Researcher: The target is a DUF1285 domain-containing protein from Oceanobacter, possibly just one domain of it: MSLQSLLEALGKQPSGMLPPVKDWHPDFCGEIDIRIDAAGNWFHEGGQITREPLVRLFASVLRKDGNDYFLVTPQEKLQIQVEDVPFQIIAIERQNGVIQGITNVGDSFEISASQPFESDMQNGVDVPVVDIRQGLKARLGRNAYYQLIDWCEEDNGRYFVRSGDYRYWFEGLTD

The starting design is an 81-residue minibinder: SEEARRARVRAALKRMFGLESAESEEELMRELRARLRKVHRKLAGEDGDVDEEEIDERADDSIRGNVLYAVMMGELEAERQ

Structure prediction before any mutation:
Amino acid sequence: MSLQSLLEALGKQPSGMLPPVKDWHPDFCGEIDIRIDAAGNWFHEGGQITREPLVRLFASVLRKDGNDYFLVTPQEKLQIQVEDVPFQIIAIERQNGVIQGITNVGDSFEISASQPFESDMQNGVDVPVVDIRQGLKARLGRNAYYQLIDWCEEDNGRYFVRSGDYRYWFEGLTD
Amino acid sequence: SEEARRARVRAALKRMFGLESAESEEELMRELRARLRKVHRKLAGEDGDVDEEEIDERADDSIRGNVLYAVMMGELEAERQ
Repeated sequence: MSLQSLLEALGKQPSGMLPPVKDWHPDFCGEIDIRIDAAGNWFHEGGQITREPLVRLFASVLRKDGNDYFLVTPQEKLQIQVEDVPFQIIAIERQNGVIQGITNVGDSFEISASQPFESDMQNGVDVPVVDIRQGLKARLGRNAYYQLIDWCEEDNGRYFVRSGDYRYWFEGLTD
Repeated sequence: SEEARRARVRAALKRMFGLESAESEEELMRELRARLRKVHRKLAGEDGDVDEEEIDERADDSIRGNVLYAVMMGELEAERQ
């Protein structure tokens, strides 16, 4: 296995496969000055990382251990700072009655009982999150949130949205 | 450039694994693979029942992860420039 073939594979439109970071258990733990703000923007030493492929690359090795977030390799894990949750849900749609979405870092997901919306109250308003992978959560962005609200149905003064057979009941939405 | 990126990746891998003495890229990659195979063989001994093909696959996945990380660190360094 040559370095050239590995670099060529990374540059040739990778399959979108995530590295197996969950299988890596490095002995060394340190810090790196990287911060993800509440809107899902990445910063290194105070400067925003604006190149989308680079952001996606960093997101691919992100791991949550306990309440802390790390960029992980086989040799080391480096703690970073996350102000809210690491990802944003930037688009949702309903296909055949099932809600599907994408994150700002390119993850696709489907809402179901096995991957549900989770309630999270933000200043008296339920702005749901989704566990995208292994504790890495995404929060509904503004446009996606308003679209989800447009899909709401009412039953006995309570509001919910459907995704297939799954129903998500909003907190704090009542008569 | 591609050449500058490749040089940064080699340097990062050398630092990460203490392989600064490698005299060629081929030697670097051979030594890297040997070290990662050793790690995964040790881990497999704790679990039992893992064959050589699986050890090779795990080592290859680790190589891919470490090359990816070396690319990331090199891009951060280049961005600071």

Where do they meet?

Modeller: The binder's third helix lies across a hydrophobic surface that includes target L10, L57, F58 and V61, with charged E45, R51 and E76 around it. The first two helices meet the target's N-terminal helix near L3. Every structure here is computed, and every gain, loss or tie is an estimate rather than a measurement. Each variant is compared with the template, the best design so far.

Researcher: Binder A78, in helix 3, has no steady target contact. What does A78R do?

Modeller: Predicted binding is about the same. The arginine sits near the like charge of target R51, and binder R80 stops packing against target E45. Neither seems costly, but the template stays.

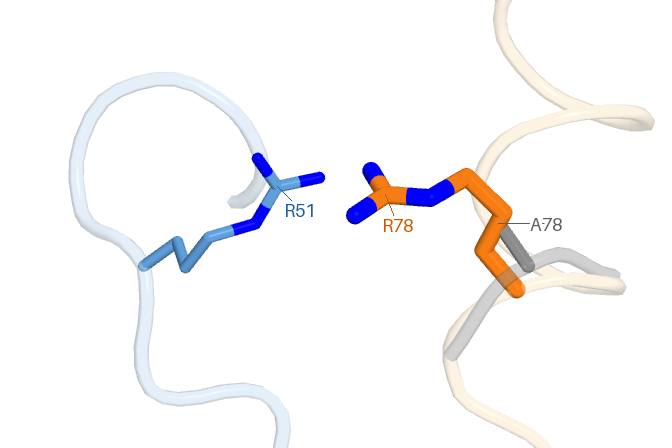
Binder substitution A78R beside target R51, with the old side chain gray, the new one orange and target residues blue. The close-ups each come from a single predicted structure, whose polar contacts are dashed; the text follows the consensus of the predictions, so the two can differ.

Researcher: Binder R80 packs against target H44 and E45 and forms a salt bridge with E45. What about R80K?

Modeller: The predicted effect is neutral, so it is not adopted. Lysine loses the packing but keeps the salt bridge, which suggests that the charge is the more useful part.

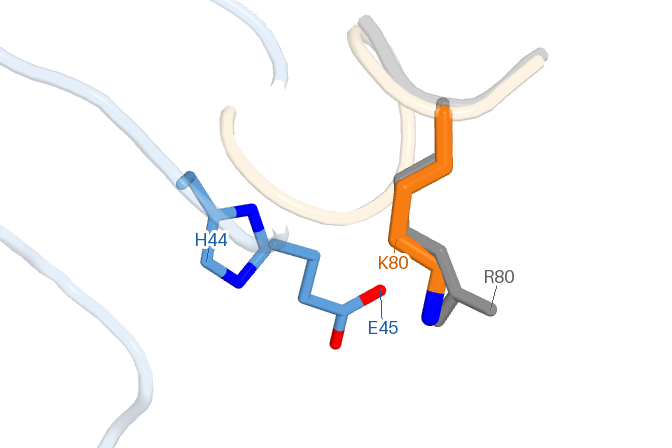
R80K with target H44 and E45.

Researcher: Next are E25S and R64W together. Binder E25, in helix 2, rests on target L3, while R64, in helix 3, grazes target M1 and L6.

Modeller: This is a poorer predicted binder, with no reliable placement on the target. Serine may be too short to cover L3, or tryptophan too bulky for its spot, but the two cannot be separated.

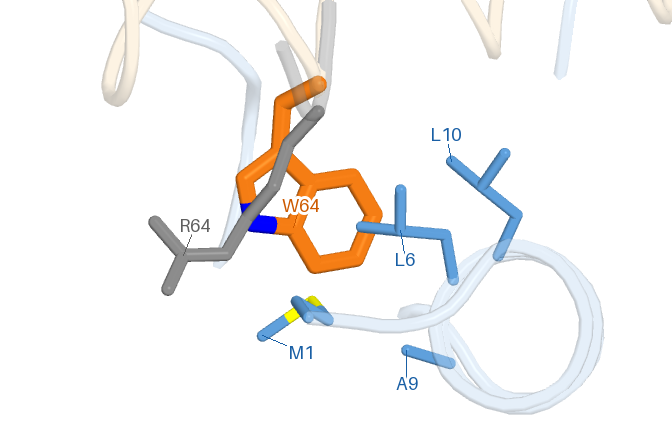
R64W with target M1, L6, A9 and L10.

Researcher: Binder V71, in helix 3, packs against target L57. How does V71T fare?

Modeller: It is level with the template by the score and is not kept. Threonine only brushes target L7, L10 and L57, and binder R80 loses its packing on target E45. Sharing valine's branched shape may be why the polar group is tolerated.

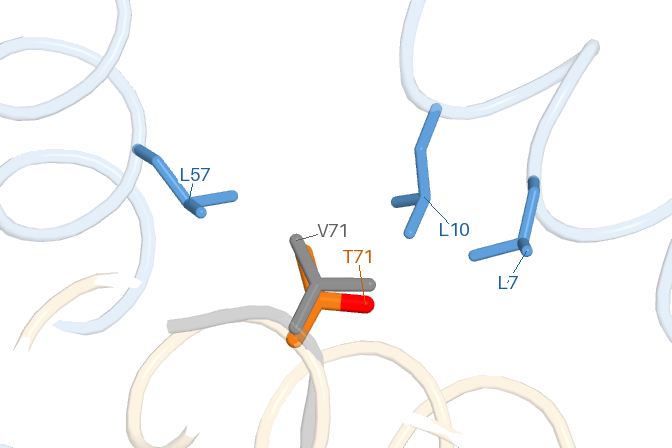
V71T with target L7, L10 and L57.

Researcher: Now L68R with E75Q, both in helix 3. Binder L68 sits among target L10, P19, L57 and V61, and binder E75 pairs with target R51 and leans on L54.

Modeller: Predicted binding is weaker, and the pose is uncertain. The variant brings a charge to a hydrophobic pocket and removes one needed for a salt bridge. Either could be responsible.

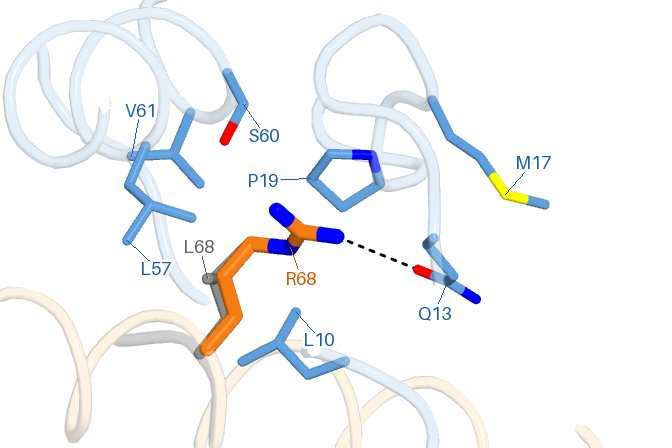
L68R with target L10, Q13, M17, P19, L57, S60 and V61.

Researcher: Binder L76, further along that helix, packs against target I34, H44 and F58. What happens with L76I?

Modeller: It is predicted to bind worse, and no dependable complex emerges. Isoleucine is just as large but branches closer to the backbone, so this pocket probably selects for shape as well as hydrophobicity.

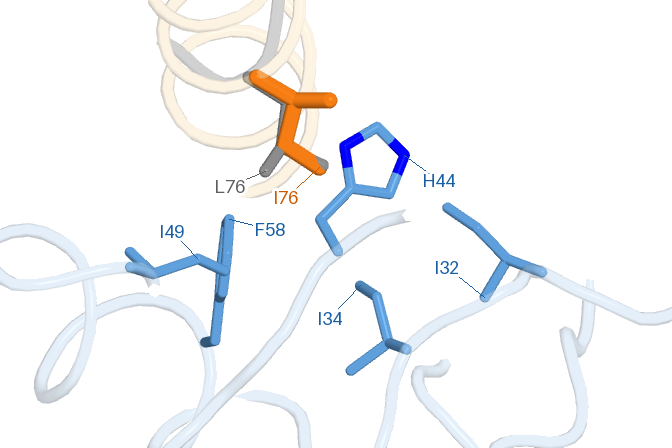
L76I with target I32, I34, H44, I49 and F58.

Researcher: What about V71A with R80Y? The binder's valine touches target L57, and its arginine meets target H44 and E45.

Modeller: The pair is inferior by the score, and its position on the target is unresolved. Threonine and lysine preserve shape and charge at these positions, whereas alanine and tyrosine give them up. Either loss might explain it.

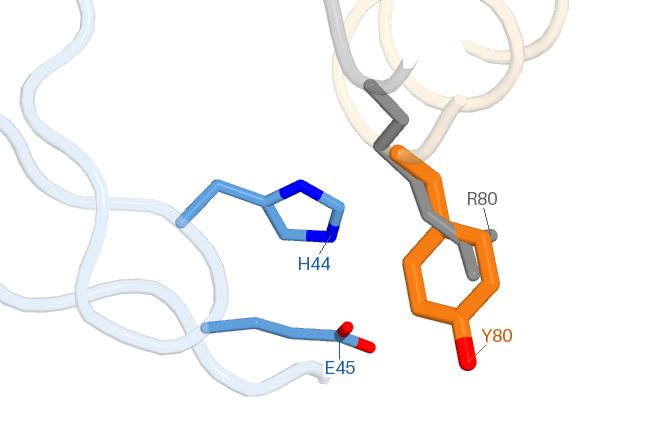
R80Y with target H44 and E45.

Researcher: Binder F17, in helix 1, lightly touches target Q75, and I63, in helix 3, packs against target M1. How do F17Q and I63T do together?

Modeller: The predicted effect is negative, with no trustworthy pose. Both replace hydrophobic side chains with polar ones, which could weaken the M1 contact or the binder's own packing.

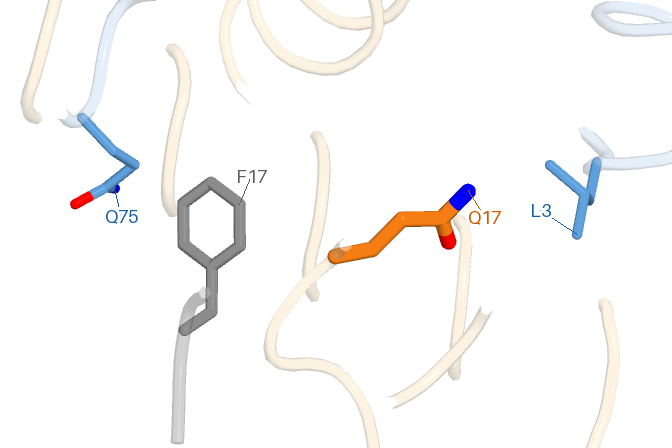
F17Q with target L3 and Q75, the variant laid onto the earlier design's pose.

Researcher: Binder E79, late in helix 3, just reaches target Q48, R51 and L54. And E79V?

Modeller: That makes a poorer predicted binder, whose docking is uncertain. Valine is short and less comfortable in a helix, so it may give up a weak attraction to R51 without reaching anything in exchange.

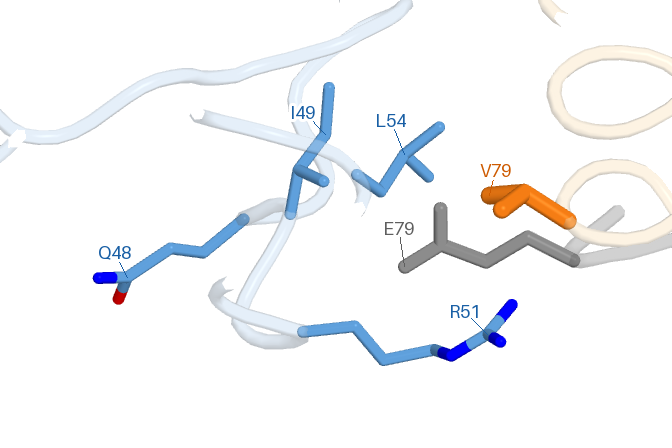
E79V with target Q48, I49, R51 and L54.

Researcher: Back at binder F17, with its light touch on target Q75, what does F17W do alone?

Modeller: Predicted binding is weaker, again without a convincing placement. So faint a contact does not explain this. Phenylalanine may instead be a good fit within the binder's own fold.

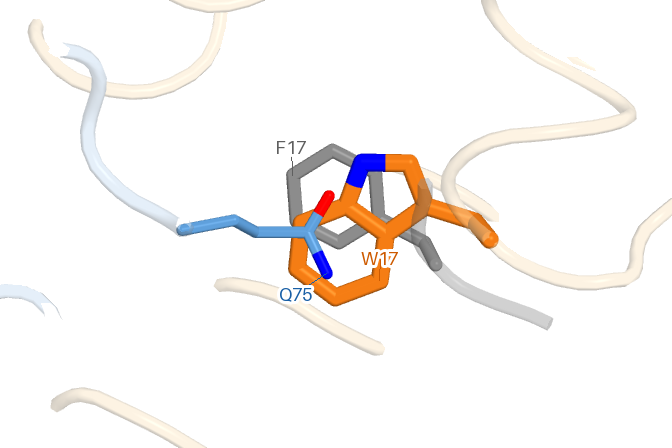
F17W with target Q75.

Researcher: Then E25M with L68R. Binder E25 covers target L3, and L68 fills the pocket of target L10, P19, L57 and V61.

Modeller: The variant is predicted to bind worse and has no well-defined pose. Arginine at 68 has now accompanied two different substitutions with the same result. That casts suspicion on the charge, though E25M is not cleared.

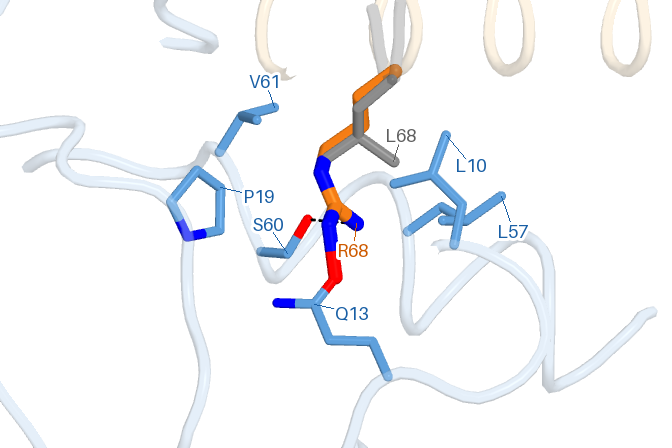
L68R with target L10, Q13, P19, L57, S60 and V61.

Researcher: In binder helix 1, R5 grazes target L7 and R10 grazes target L3. What comes of R5E with R10D?

Modeller: It is inferior by the score, and the binding geometry is in doubt. Those marginal contacts offer little explanation. Reversing two charges might disturb the binder itself, especially as aspartate suits a helix poorly.

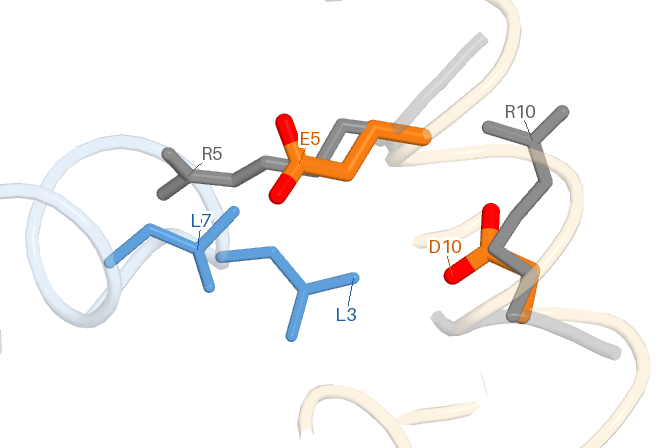
R5E and R10D with target L3 and L7.

Researcher: Next is L68I with E79L. Binder L68 contacts target L10, P19, L57 and V61, while E79 skims target Q48, R51 and L54.

Modeller: This is a far better predicted binder and becomes the template. I68 keeps all four pocket contacts, and L79 packs against target I49. Binder R64 gains packing on target P19 and a hydrogen bond to the backbone of target M17. Binder V71 reaches target L10, while binder M72 loses target V61.

Leucine at 79 may extend the hydrophobic interface where valine falls short, and isoleucine at 68 may seat the helix differently. Neither appears alone, so the credit belongs to the pair.

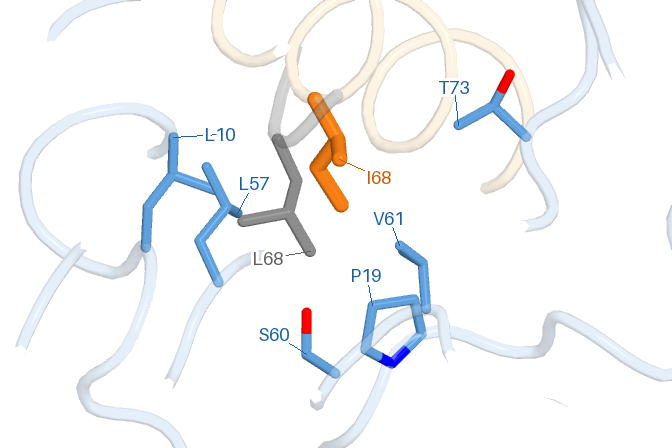
L68I with target L10, P19, L57, S60, V61 and T73.

Researcher: On that template, binder M73 in helix 3 makes only slight contact with target L78. What does M73R do?

Modeller: Predicted binding is stronger, and this becomes the template, with I68 and L79 retained. R73 forms a salt bridge with target E76. Binder Y69 loses its hydrogen bond to that glutamate, and binder R80 its packing on target H44. The new charge pair apparently outweighs both.

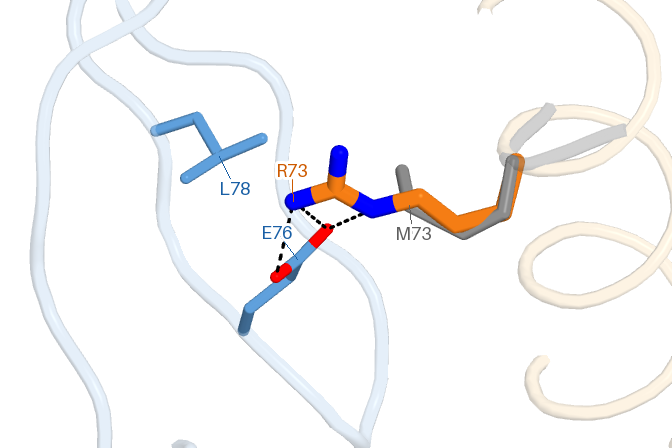
M73R with target E76 and L78.

Researcher: Binder G65, also in helix 3, lies just within reach of target W24, T73 and P74. How about G65L?

Modeller: The predicted effect is strongly negative, and no credible pose is found. Glycine probably lets the helix approach the target closely, leaving no room for a leucine side chain.

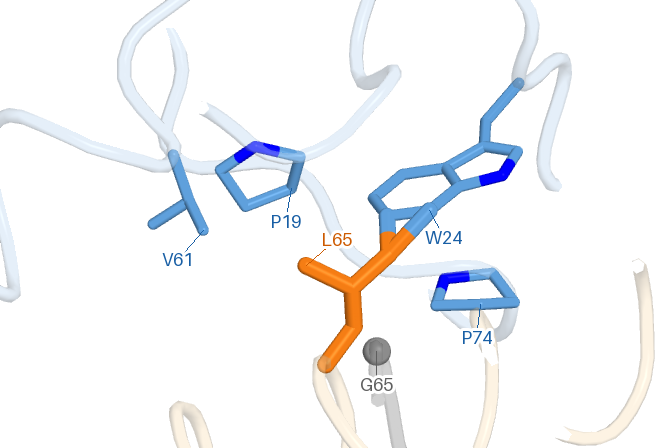
G65L with target P19, W24, V61 and P74.

Researcher: What about R5F with I68R? Binder R5 brushes target L7, and I68 sits against target L10, P19, L57 and V61.

Modeller: The variant is predicted to bind far worse. F5 packs against target L7. R68 keeps target L10, P19 and L57, trades V61 for S60, and hydrogen-bonds to target Q13 and S60. Binder D61 moves away from target P20 and D23, and binder R64 from target L6. The hydrogen bonds probably do not repay placing a charge in this pocket. That fits every variant with R68, though each carries a second substitution.

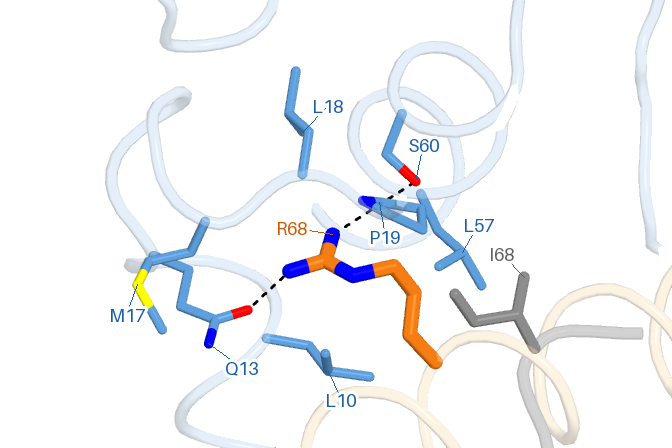
I68R with target L10, Q13, M17, L18, P19, L57 and S60.

Researcher: Binder R6, in helix 1, packs against target Q4 and L7. Binder D61, in helix 3, touches target P20 and lies near the like charge of target D23. What do R6V and D61S do?

Modeller: Predicted binding is weaker, so the template stays. V6 keeps only target L7, and S61 hydrogen-bonds to target W24. Binder L13 gains packing on target L3, and binder E25 bonds to that residue's backbone. However, binder D60 and I63 lose target M1, and binder R64 loses target L6. The reduced hold on the target's N-terminus may outweigh relief of the charge repulsion.

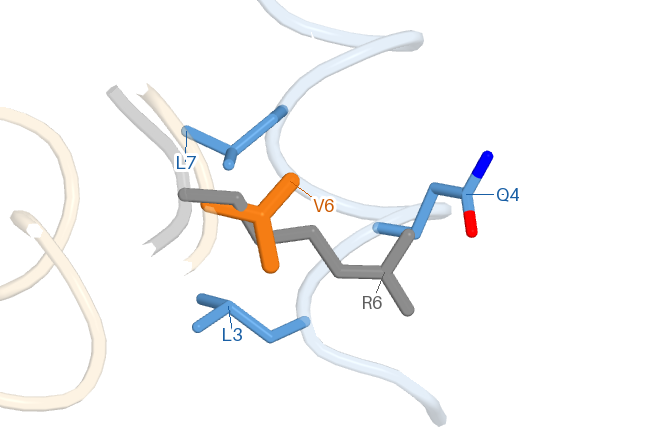
R6V with target L3, Q4 and L7.

Researcher: Which design is best overall?

Modeller: The one carrying L68I, M73R and E79L. It is a far better predicted binder than the starting design, and its interface is modelled with confidence.

Its sequence is: SEEARRARVRAALKRMFGLESAESEEELMRELRARLRKVHRKLAGEDGDVDEEEIDERADDSIRGNVIYAVMRGELEALRQ

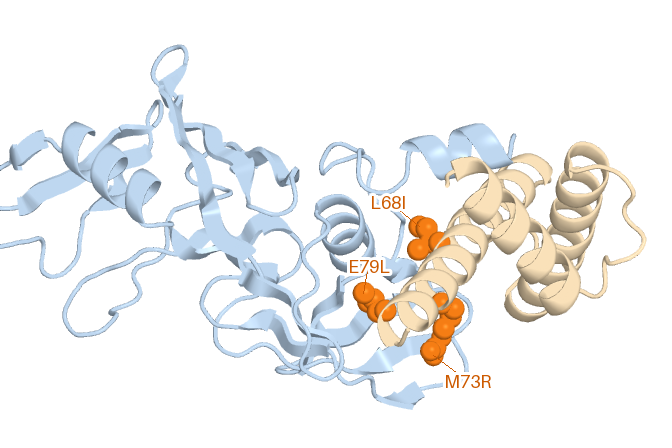
The final complex, with the target pale blue, the binder pale orange and the side chains that differ from the start as orange spheres.

Researcher: So what does this target want from a binder?

Modeller: The predictions favor a helix with a continuous hydrophobic stripe. Binder I68 fills the pocket of target L10, P19, L57 and V61, with V71 beside it, where threonine is tolerated. Binder M72 and L76 cover target F58, with leucine preferred over isoleucine at 76. Binder L79 reaches target H44, I49 and L54. At the other end, binder R6, V9, E25, M29, I63 and V67 wrap the target's N-terminal segment.

Around that stripe, the predictions favor complementary charges: binder R73 for target E76, binder E75 for target R51, and arginine or lysine at binder 80 for target E45. Within the binder, they argue against bulk at G65, valine at 79 and replacing F17, and, on evidence from paired substitutions only, against arginine at 68.